Designing a minibinder against a MazG-like family protein

The target is a MazG-like family protein from Actinomycetes, and its sequence is: MSTAPNVHMLDIAAIAELAGFLNRHNGREVGEMSMQMLKLAEEYGEAVSAWIGYTGQNPRKGVTHSLDDVLDELADVAIAAMVGIQRLGADPATVIGAKIAQMQGRYDRVEATR
The starting minibinder, 67 residues long, is: MTPEEKKARAWKQYERVYRALYKLADAADSPEMKAYVAEYKKLLGNPDATFEEFMSVVLKVYAVPLQ

Predicted structure:
């Protein structure tokens, strides 16, 4: 068994497996999808808390978090969003890919008018 | 899942959001955020509270400017 470095890449199939498990176990009704939206709200709050702690924006507490803490919480936001897309019946790679293409088109138009 | 199990799972998620909002209000040192977090806590004690009521308070917390 190899002891390769501890590097993990984004695994869209793993997102689909997790979302499938949640749908089979918990259901797909509006109430369950509402809980999925609340999960996103939870992770956003954690990310902002970590950002405040990393930047020391609370002068009473100072710096209380590392950059790794911020990155961990941002990863949780991204995972919650991708699981939500998958649970709602779409492929997160496809949906996000289409949005990226739209954003790139806007940037090309801005550059073309300079 | 039974209705009781679904409700229990929902309340666990509402409680997770409460803890995240509490940590945010504390991190920001914001009396206005803390007041909205207290509103959220009252909803946790009301078994008839709805997703819309909880989310409305979440949005109020997130709208408070950082100072």
């Amino acid at each position: 068994m190899s002891t390769a470095p501890n590097v993990h890449m984004l695994d869209i199939a793993a997102i689909a497996e997790l979302a499938g498990f949640l749908n089979r176990h918990n259901g797909r009704e509006v109430g369950e999808m509402s809980m999925q939206m609340l999960k996103l709200a939870e992770e956003y709050g954690e990310a902002v808390s970590a950002w405040i702690g990393y930047t020391g924006q609370n002068p009473r507490k100072g710096v209380t978090h590392s950059l790794d803490d911020v990155l961990d919480e941002l990863a949780d936001v991204a995972i919650a969003a991708m699981v939500g897309i998958q649970r709602l019946g779409a492929d997160p790679a496809t949906v996000i890919g289409a949005k990226i293409a739209q954003m790139q088109g806007r940037y090309d138009r801005v550059e073309a008018t300079r | 899942m039974t209705p009781e199990e679904k409700k229990a799972r929902a309340w666990k998620q509402y409680e997770r959001v409460y803890r995240a909002l509490y940590k945010l209000a504390d991190a920001a040192d914001s009396p206005e955020m803390k007041a909205y977090v207290a509103e959220y806590k009252k909803l946790l004690g009301n078994p008839d509270a709805t997703f819309e009521e909880f989310m409305s308070v979440v949005l109020k917390v997130y709208a408070v400017p950082l100072q």
Every structure and every binding outcome here is computed rather than measured, and any of them could be wrong.

The starting design is the current lead. Pick the right word for the binding of its Y14I variant: stronger or weaker?
Prediction: stronger. Position 14 lies on the binder's first helix, where Y14 packs against M35 and L38 of the target. I14 only grazes those two residues, so the contacts do not explain the gain. At most, they suggest that this spot has no need of a large aromatic ring. Y14I is carried forward.

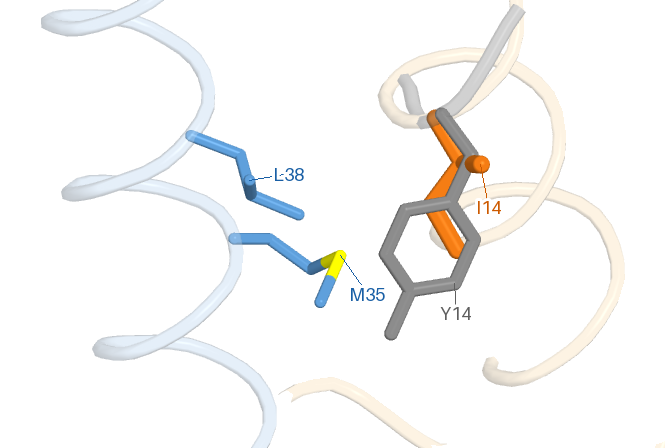
Close-up of Y14I, with the old side chain in gray, the new one in orange and target residues M35 and L38 in blue. Dashes in these pictures mark polar contacts in a single prediction; the text counts only contacts that most of the models share.

Tell me if A10G+Y62S compromises binding.
Prediction: yes, badly. In the current lead, A10 on the first helix packs on the target's M35. Y62, on the third helix, packs on Y44 and G45 and hydrogen-bonds through its side chain to the backbone of A41 and G45. The model finds no reliable pose for the double variant, so there are no new contacts to read. Both mutations trim side chains that touch the target, and lost contact surface is a plausible cause, but this trial cannot divide the blame. The current lead stays.

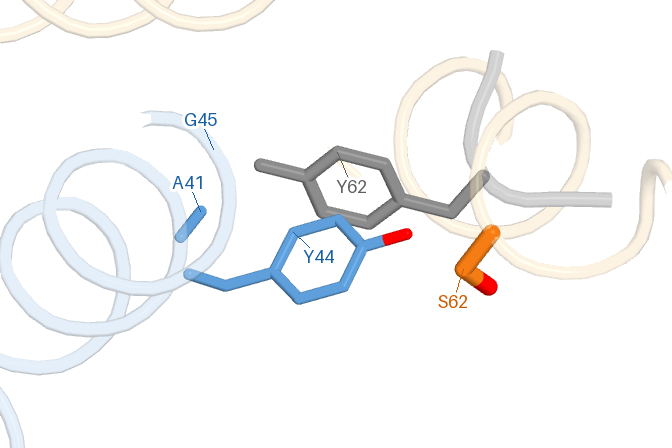
Close-up of Y62S, one of the two mutations in this trial, with target residues A41, Y44 and G45.

Does Y62I on its own do anything to binding at all?
Prediction: yes, it weakens it. Y62 touches Y44 and G45 and bonds to the backbone of A41 and G45. I62 keeps only the packing on Y44. Isoleucine has neither a ring nor a hydroxyl, and the likelier loss is the broad contact surface of the ring, though this trial alone cannot separate the two. Y62 stays in the lead.

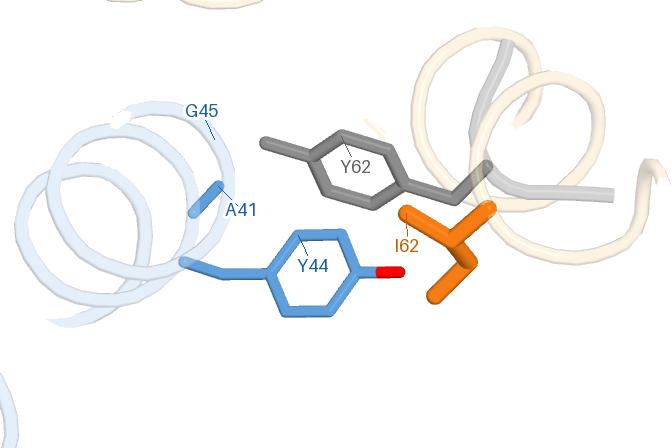
Close-up of Y62I, with target residues A41, Y44 and G45.

Report the expected binding outcome of R16I relative to the current lead.
Prediction: likely impaired. R16, on the first helix, rests against the target's E42 while sitting close to K39, a residue of the same charge. I16 still packs on E42. Removing the awkward neighbor of K39 might look like a benefit, but isoleucine also gives up the positive charge that suits acidic E42, and that is probably the greater cost. R16 is kept.

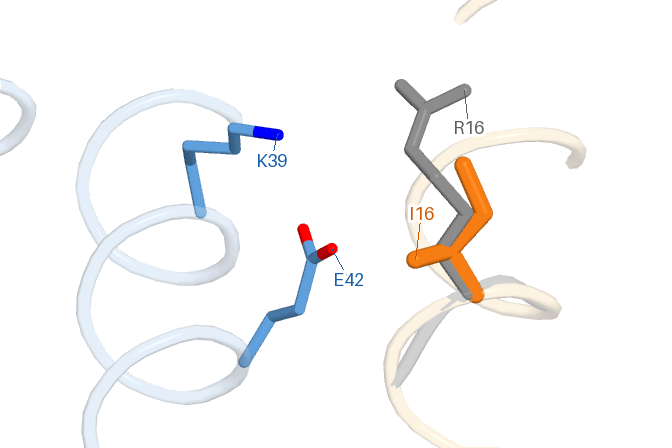
Close-up of R16I, with target residues K39 and E42.

Is binding lost with D26Q?
Prediction: yes, it declines sharply. D26, toward the end of the first helix, forms a salt bridge with the target's K61. Glutamine is polar but carries no charge, so it cannot replace that salt bridge, which is the likely reason for the drop. The variant has no trustworthy pose, so what Q26 does instead is unknown. D26 remains.

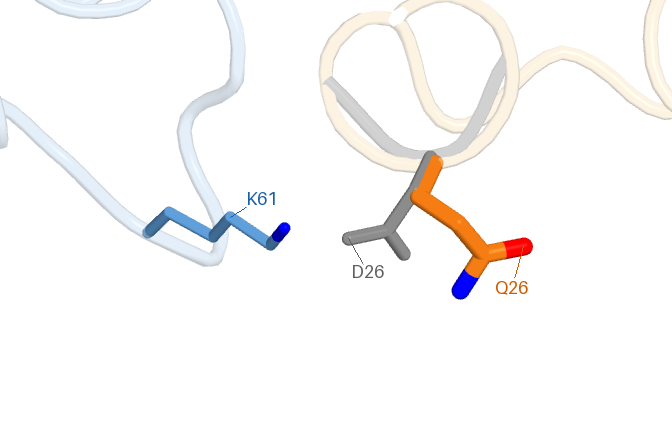
Close-up of D26Q, with the variant laid onto the earlier design's pose and target residue K61 shown.

Pick the right word for the L24M+F51L variant's binding: stronger or weaker?
Prediction: weaker. L24 on the first helix packs on V48, and its backbone hydrogen-bonds to S49; M24 does the same. F51 on the third helix packs on S34 and L38, and L51 keeps both and adds M35. Nearby, Y62 trades packing on G45 for packing on A41. This contact list does not account for the decline. The loss of an aromatic ring at position 51 may contribute, but the mutations come together and neither can be singled out. The lead is unchanged.

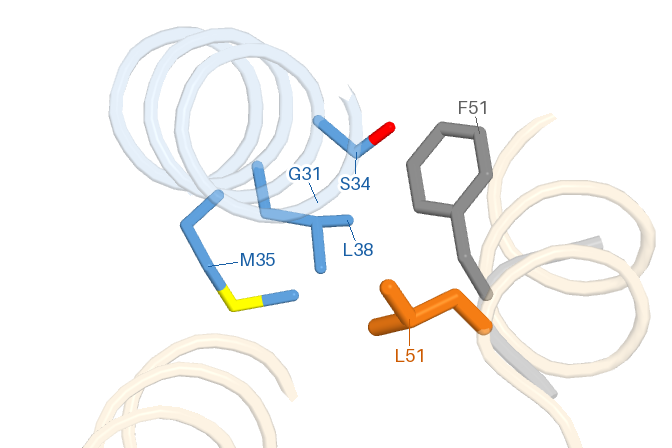
Close-up of F51L, one of the two mutations in this trial, with target residues G31, S34, M35 and L38.

Tell me if I14W compromises binding.
Prediction: yes, severely. I14 in the current lead lightly touches M35 and L38. With W14 the model no longer settles on a dependable pose, so the new contacts cannot be described. Tryptophan is far bulkier than isoleucine, and the likely trouble is size. That agrees with the earlier trial here, in which isoleucine is favored over tyrosine. I14 stays.

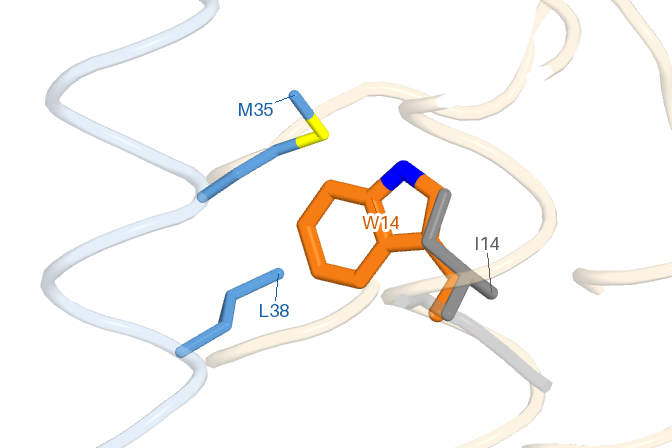
Close-up of I14W, with target residues M35 and L38.

Does R16E+L24K do anything to binding at all?
Prediction: yes, it weakens it greatly. R16 packs on the target's E42 near K39, while L24 packs on V48 and makes a backbone hydrogen bond to S49. No reliable pose emerges for the variant. Both mutations put charge where it seems unwelcome: E16 is negative like E42, and K24 would bring a positive charge to greasy V48. Which of them does more harm is not resolved. Neither is adopted.

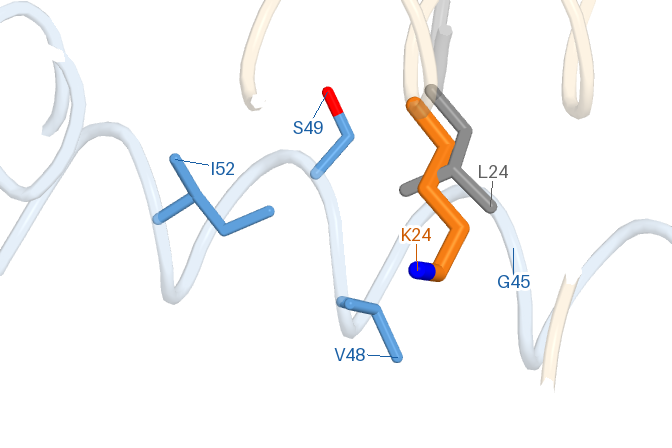
Close-up of L24K, one of the two mutations in this trial, with target residues G45, V48, S49 and I52.

Report the expected binding outcome of M1N relative to the current lead.
Prediction: likely improved. Position 1 is in the loop before the first helix, where M1 packs on the target's N26. N1 instead uses its side chain to hydrogen-bond to the backbone of H25. A polar side chain probably suits this polar stretch better than a greasy one. M1N joins Y14I in the current lead.

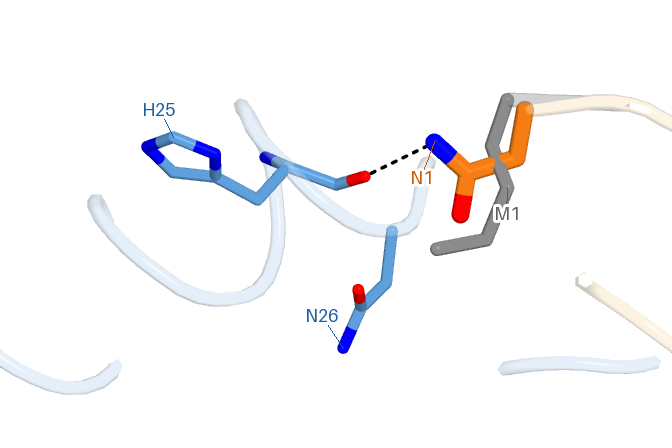
Close-up of M1N, with target residues H25 and N26.

Is binding lost with A20Y?
Prediction: yes, it declines steeply. A20 sits on the first helix against E42 and E46, and Y20 still packs on both. The change shows up next door: K23 loses its salt bridge with E46 and its packing on E46 and S49, while K6 gains packing on E29. The likely inference is that position 20 has little room for a large side chain. A20 is retained.

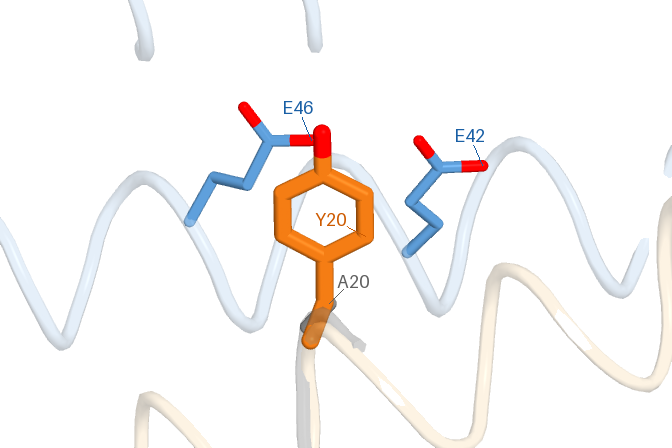
Close-up of A20Y, with target residues E42 and E46.

Pick the right word for the W11R+Q67F variant's binding: stronger or weaker?
Prediction: stronger. Position 11, on the first helix, has no steady contact with the target either before or after the mutation. Position 67, the binder's last residue, is also out of contact as glutamine, but F67 packs on I52, Q57 and N58. N1 now packs on N26 as well. The new aromatic contact makes Q67F the more obvious source of the gain, yet no trial tests it apart from W11R. Both mutations enter the current lead.

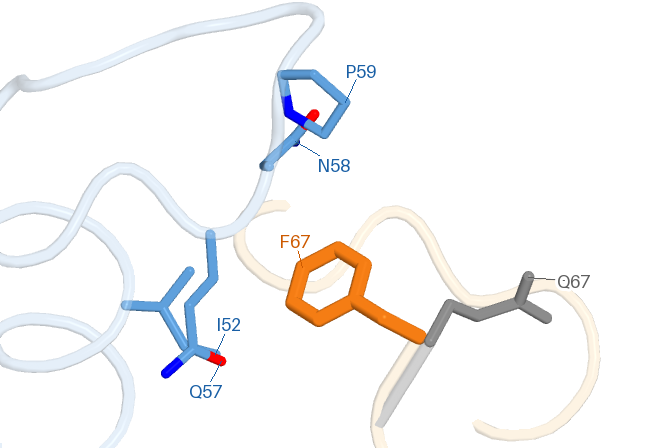
Close-up of Q67F, one of the two mutations in this trial, with target residues I52, Q57, N58 and P59.

Tell me if F51M compromises binding.
Prediction: yes, binding is compromised. In the current lead, F51 packs on S34, M37 and L38. M51 holds on to L38 alone. Elsewhere, Y62 gains packing on A41 and F67 loses N58. Methionine is greasy but lacks a ring, and it probably fills this patch less well than phenylalanine. F51 stays.

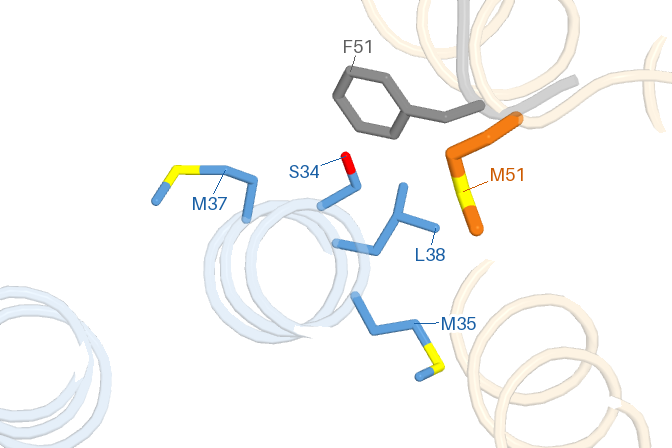
Close-up of F51M, with target residues S34, M35, M37 and L38.

Does Q13E+Y62F do anything to binding at all?
Prediction: yes, it weakens it. Q13, on the first helix, packs on M35, L38 and K39 and hydrogen-bonds to E42. E13 loses M35, bonds to the backbone of K39 instead, and brings its negative charge close to that of E42. F62 packs on A41 and Y44 but gives up G45 and the hydrogen bonds of Y62. Repulsion between E13 and E42 is a reasonable suspect, though the pair of mutations leaves it unproven. Neither is kept.

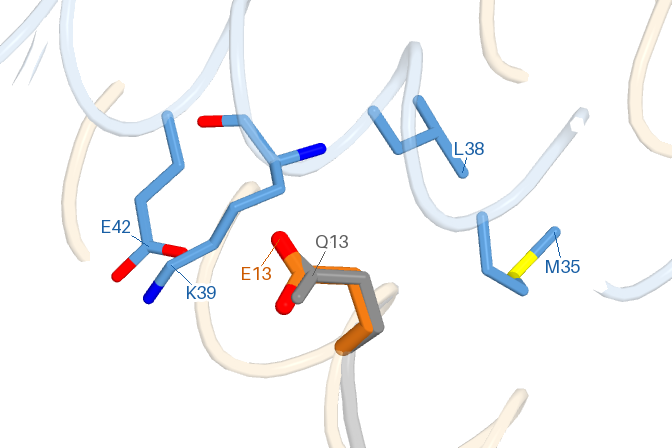
Close-up of Q13E, one of the two mutations in this trial, with target residues M35, L38, K39 and E42.

Report the expected binding outcome of F51H+F67M relative to the current lead.
Prediction: likely impaired. H51 gives up S34, M37 and L38 and packs on M35. M67 keeps only a faint touch on Q57, where F67 packs on I52, Q57 and N58. New packing of M55 on S34 and of Y62 on A41 does not make up for it. Both mutations remove a greasy aromatic ring, the likely common thread, but their shares cannot be told apart. The lead keeps both phenylalanines.

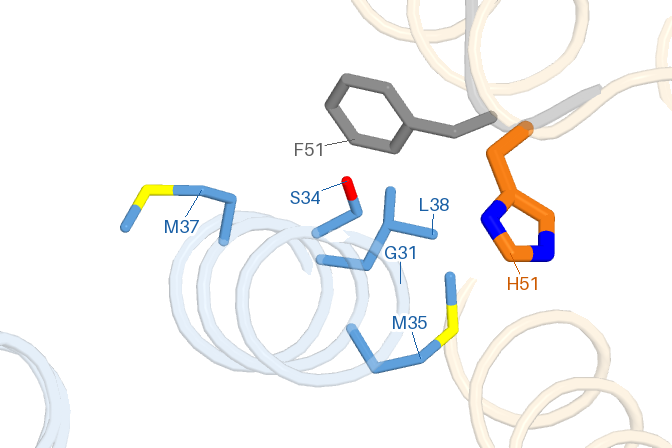
Close-up of F51H, one of the two mutations in this trial, with target residues G31, S34, M35, M37 and L38.

Is binding lost with Y62F alone?
Prediction: no, it is preserved, at about the same level. F62 keeps the packing on Y44 and G45 and adds A41, but loses the side-chain hydrogen bonds to the backbone of A41 and G45. It seems the ring matters more here than the hydroxyl, which fits the weaker I62. It also shifts suspicion toward Q13E in the earlier pairing. With no gain to show, Y62F is not adopted.

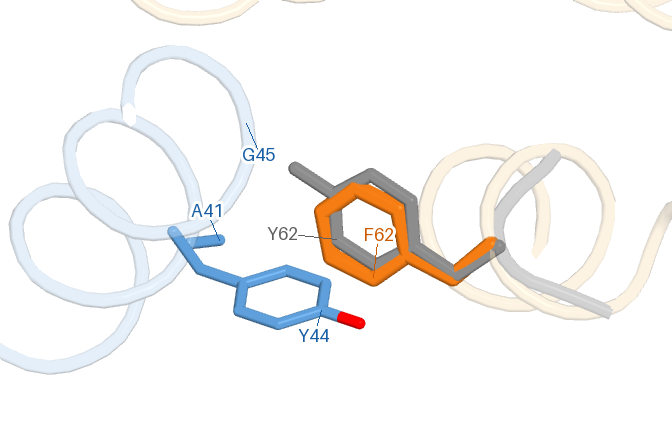
Close-up of Y62F, with target residues A41, Y44 and G45.

Pick the right word for the A28D variant's binding: stronger or weaker?
Prediction: weaker, by a wide margin. A28, near the end of the first helix, makes slight contact with the target's I52. D28 touches I52 and N58 just as lightly. Contacts this similar do not explain so large a drop; a negative charge beside greasy I52 may be part of it. A28 stays.

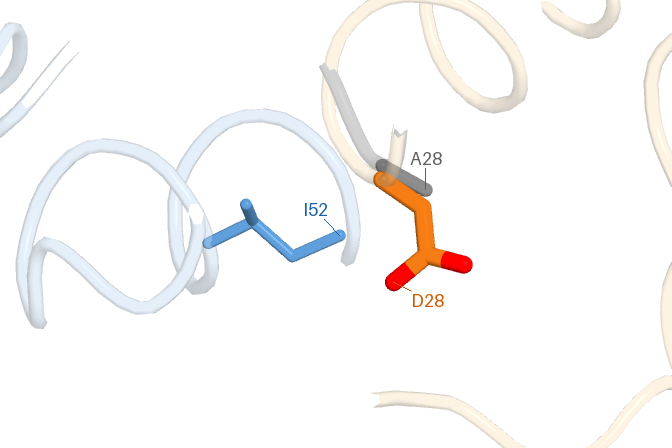
Close-up of A28D, with target residue I52.

Tell me if A20E compromises binding.
Prediction: yes, heavily. A20 packs on E42 and E46. E20 packs only on E46 and sets its negative charge close to both of those acidic residues. K23 loses its salt bridge with E46, and F67 loses N58. Repulsion between like charges is the likely problem, on top of the added size. The lead keeps its alanine.

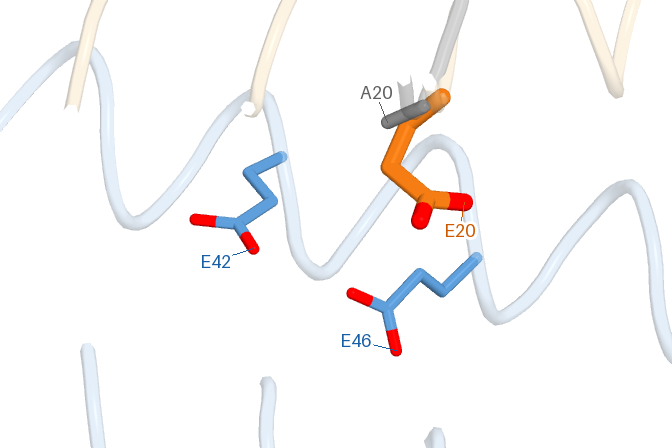
Close-up of A20E, with target residues E42 and E46.

Does N1F+D29F do anything to binding at all?
Prediction: yes, it weakens it strongly. F1 packs on H25 and N26 and keeps a bond to H25 only through its own backbone. F29, in the loop after the first helix, packs on R60 but cannot form the salt bridge that D29 makes. K6 gives up its salt bridge with E29 for packing on N26, and R9 loses its packing on N26 and its bond to that residue's backbone. Greasy rings seem a poor exchange for polar and charged partners, though the two mutations cannot be separated. N1 and D29 remain.

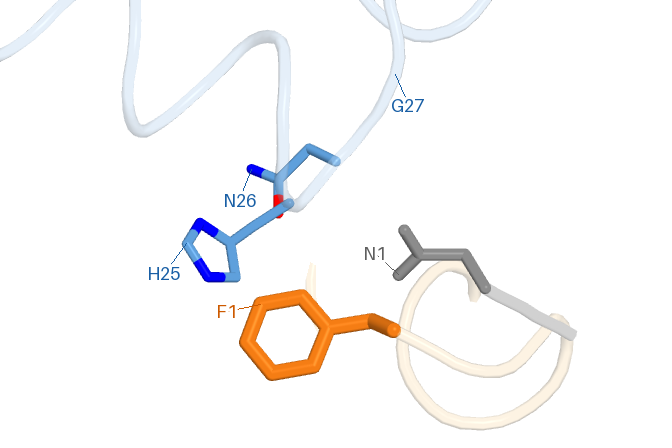
Close-up of N1F, one of the two mutations in this trial, with target residues H25, N26 and G27.

Report the expected binding outcome of A20H relative to the current lead.
Prediction: likely much impaired. On paper H20 looks attractive, since it packs on E42 and E46 and hydrogen-bonds to both. D26 gains a backbone bond to N58 and Y62 gains packing on A41, while Y62 loses its bond to the backbone of G45 and F67 loses N58. These contacts do not clearly explain so large a drop. Size is the plainest guess, since tyrosine, glutamate and histidine are all bigger than alanine. A20 stays.

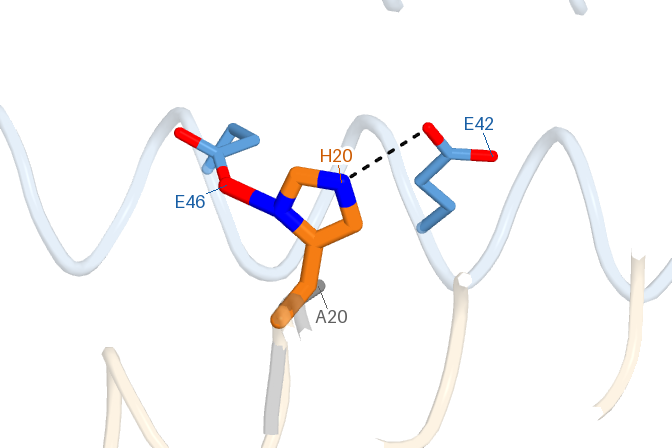
Close-up of A20H, with target residues E42 and E46.

The best design overall therefore carries M1N, W11R, Y14I and Q67F, and is predicted to bind far better than the starting design. Its sequence is: NTPEEKKARARKQIERVYRALYKLADAADSPEMKAYVAEYKKLLGNPDATFEEFMSVVLKVYAVPLF

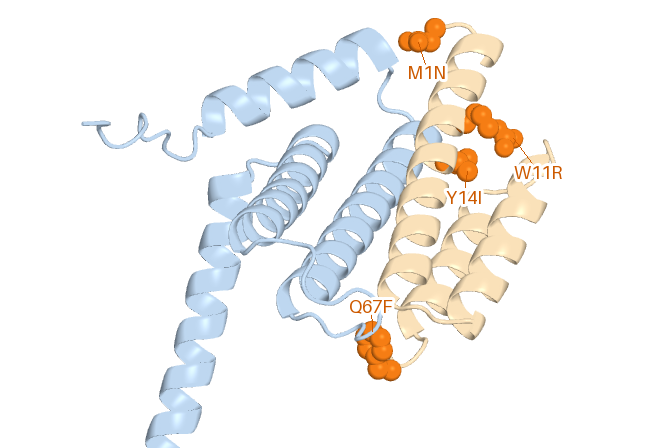
The whole final complex, with the target in pale blue, the binder in pale orange and the side chains that differ from the start as orange spheres.

So what does this target want from a binder? The predictions favor a first helix that matches charge with charge. K6, R9 and K23 pair with the target's acidic E29, E32 and E46, while D26, and D29 just beyond the helix, pair with its basic K61 and R60. Losing the charge at 26 is costly by itself; the case for D29 rests on a paired trial. Position 16 favors arginine over isoleucine, and position 13 probably prefers neutral glutamine to glutamate beside E42. Position 20 should stay small, as every larger side chain tried there is predicted to do great harm, and alanine is also much preferred to aspartate at 28. Position 14 favors isoleucine over tyrosine or tryptophan.

On the third helix, aromatic rings do the work. Phenylalanine is the best choice tried at 51, against S34, M37 and L38, and position 62 accepts tyrosine or phenylalanine but not isoleucine. At the ends of the chain, asparagine at 1 suits the backbone of H25, and phenylalanine at 67 appears to add useful packing on I52, Q57 and N58, though its benefit is never separated from that of W11R. What to avoid is bulk at 14 and 20, negative charge near E42 and E46, and the loss of the rings at 51 and 62.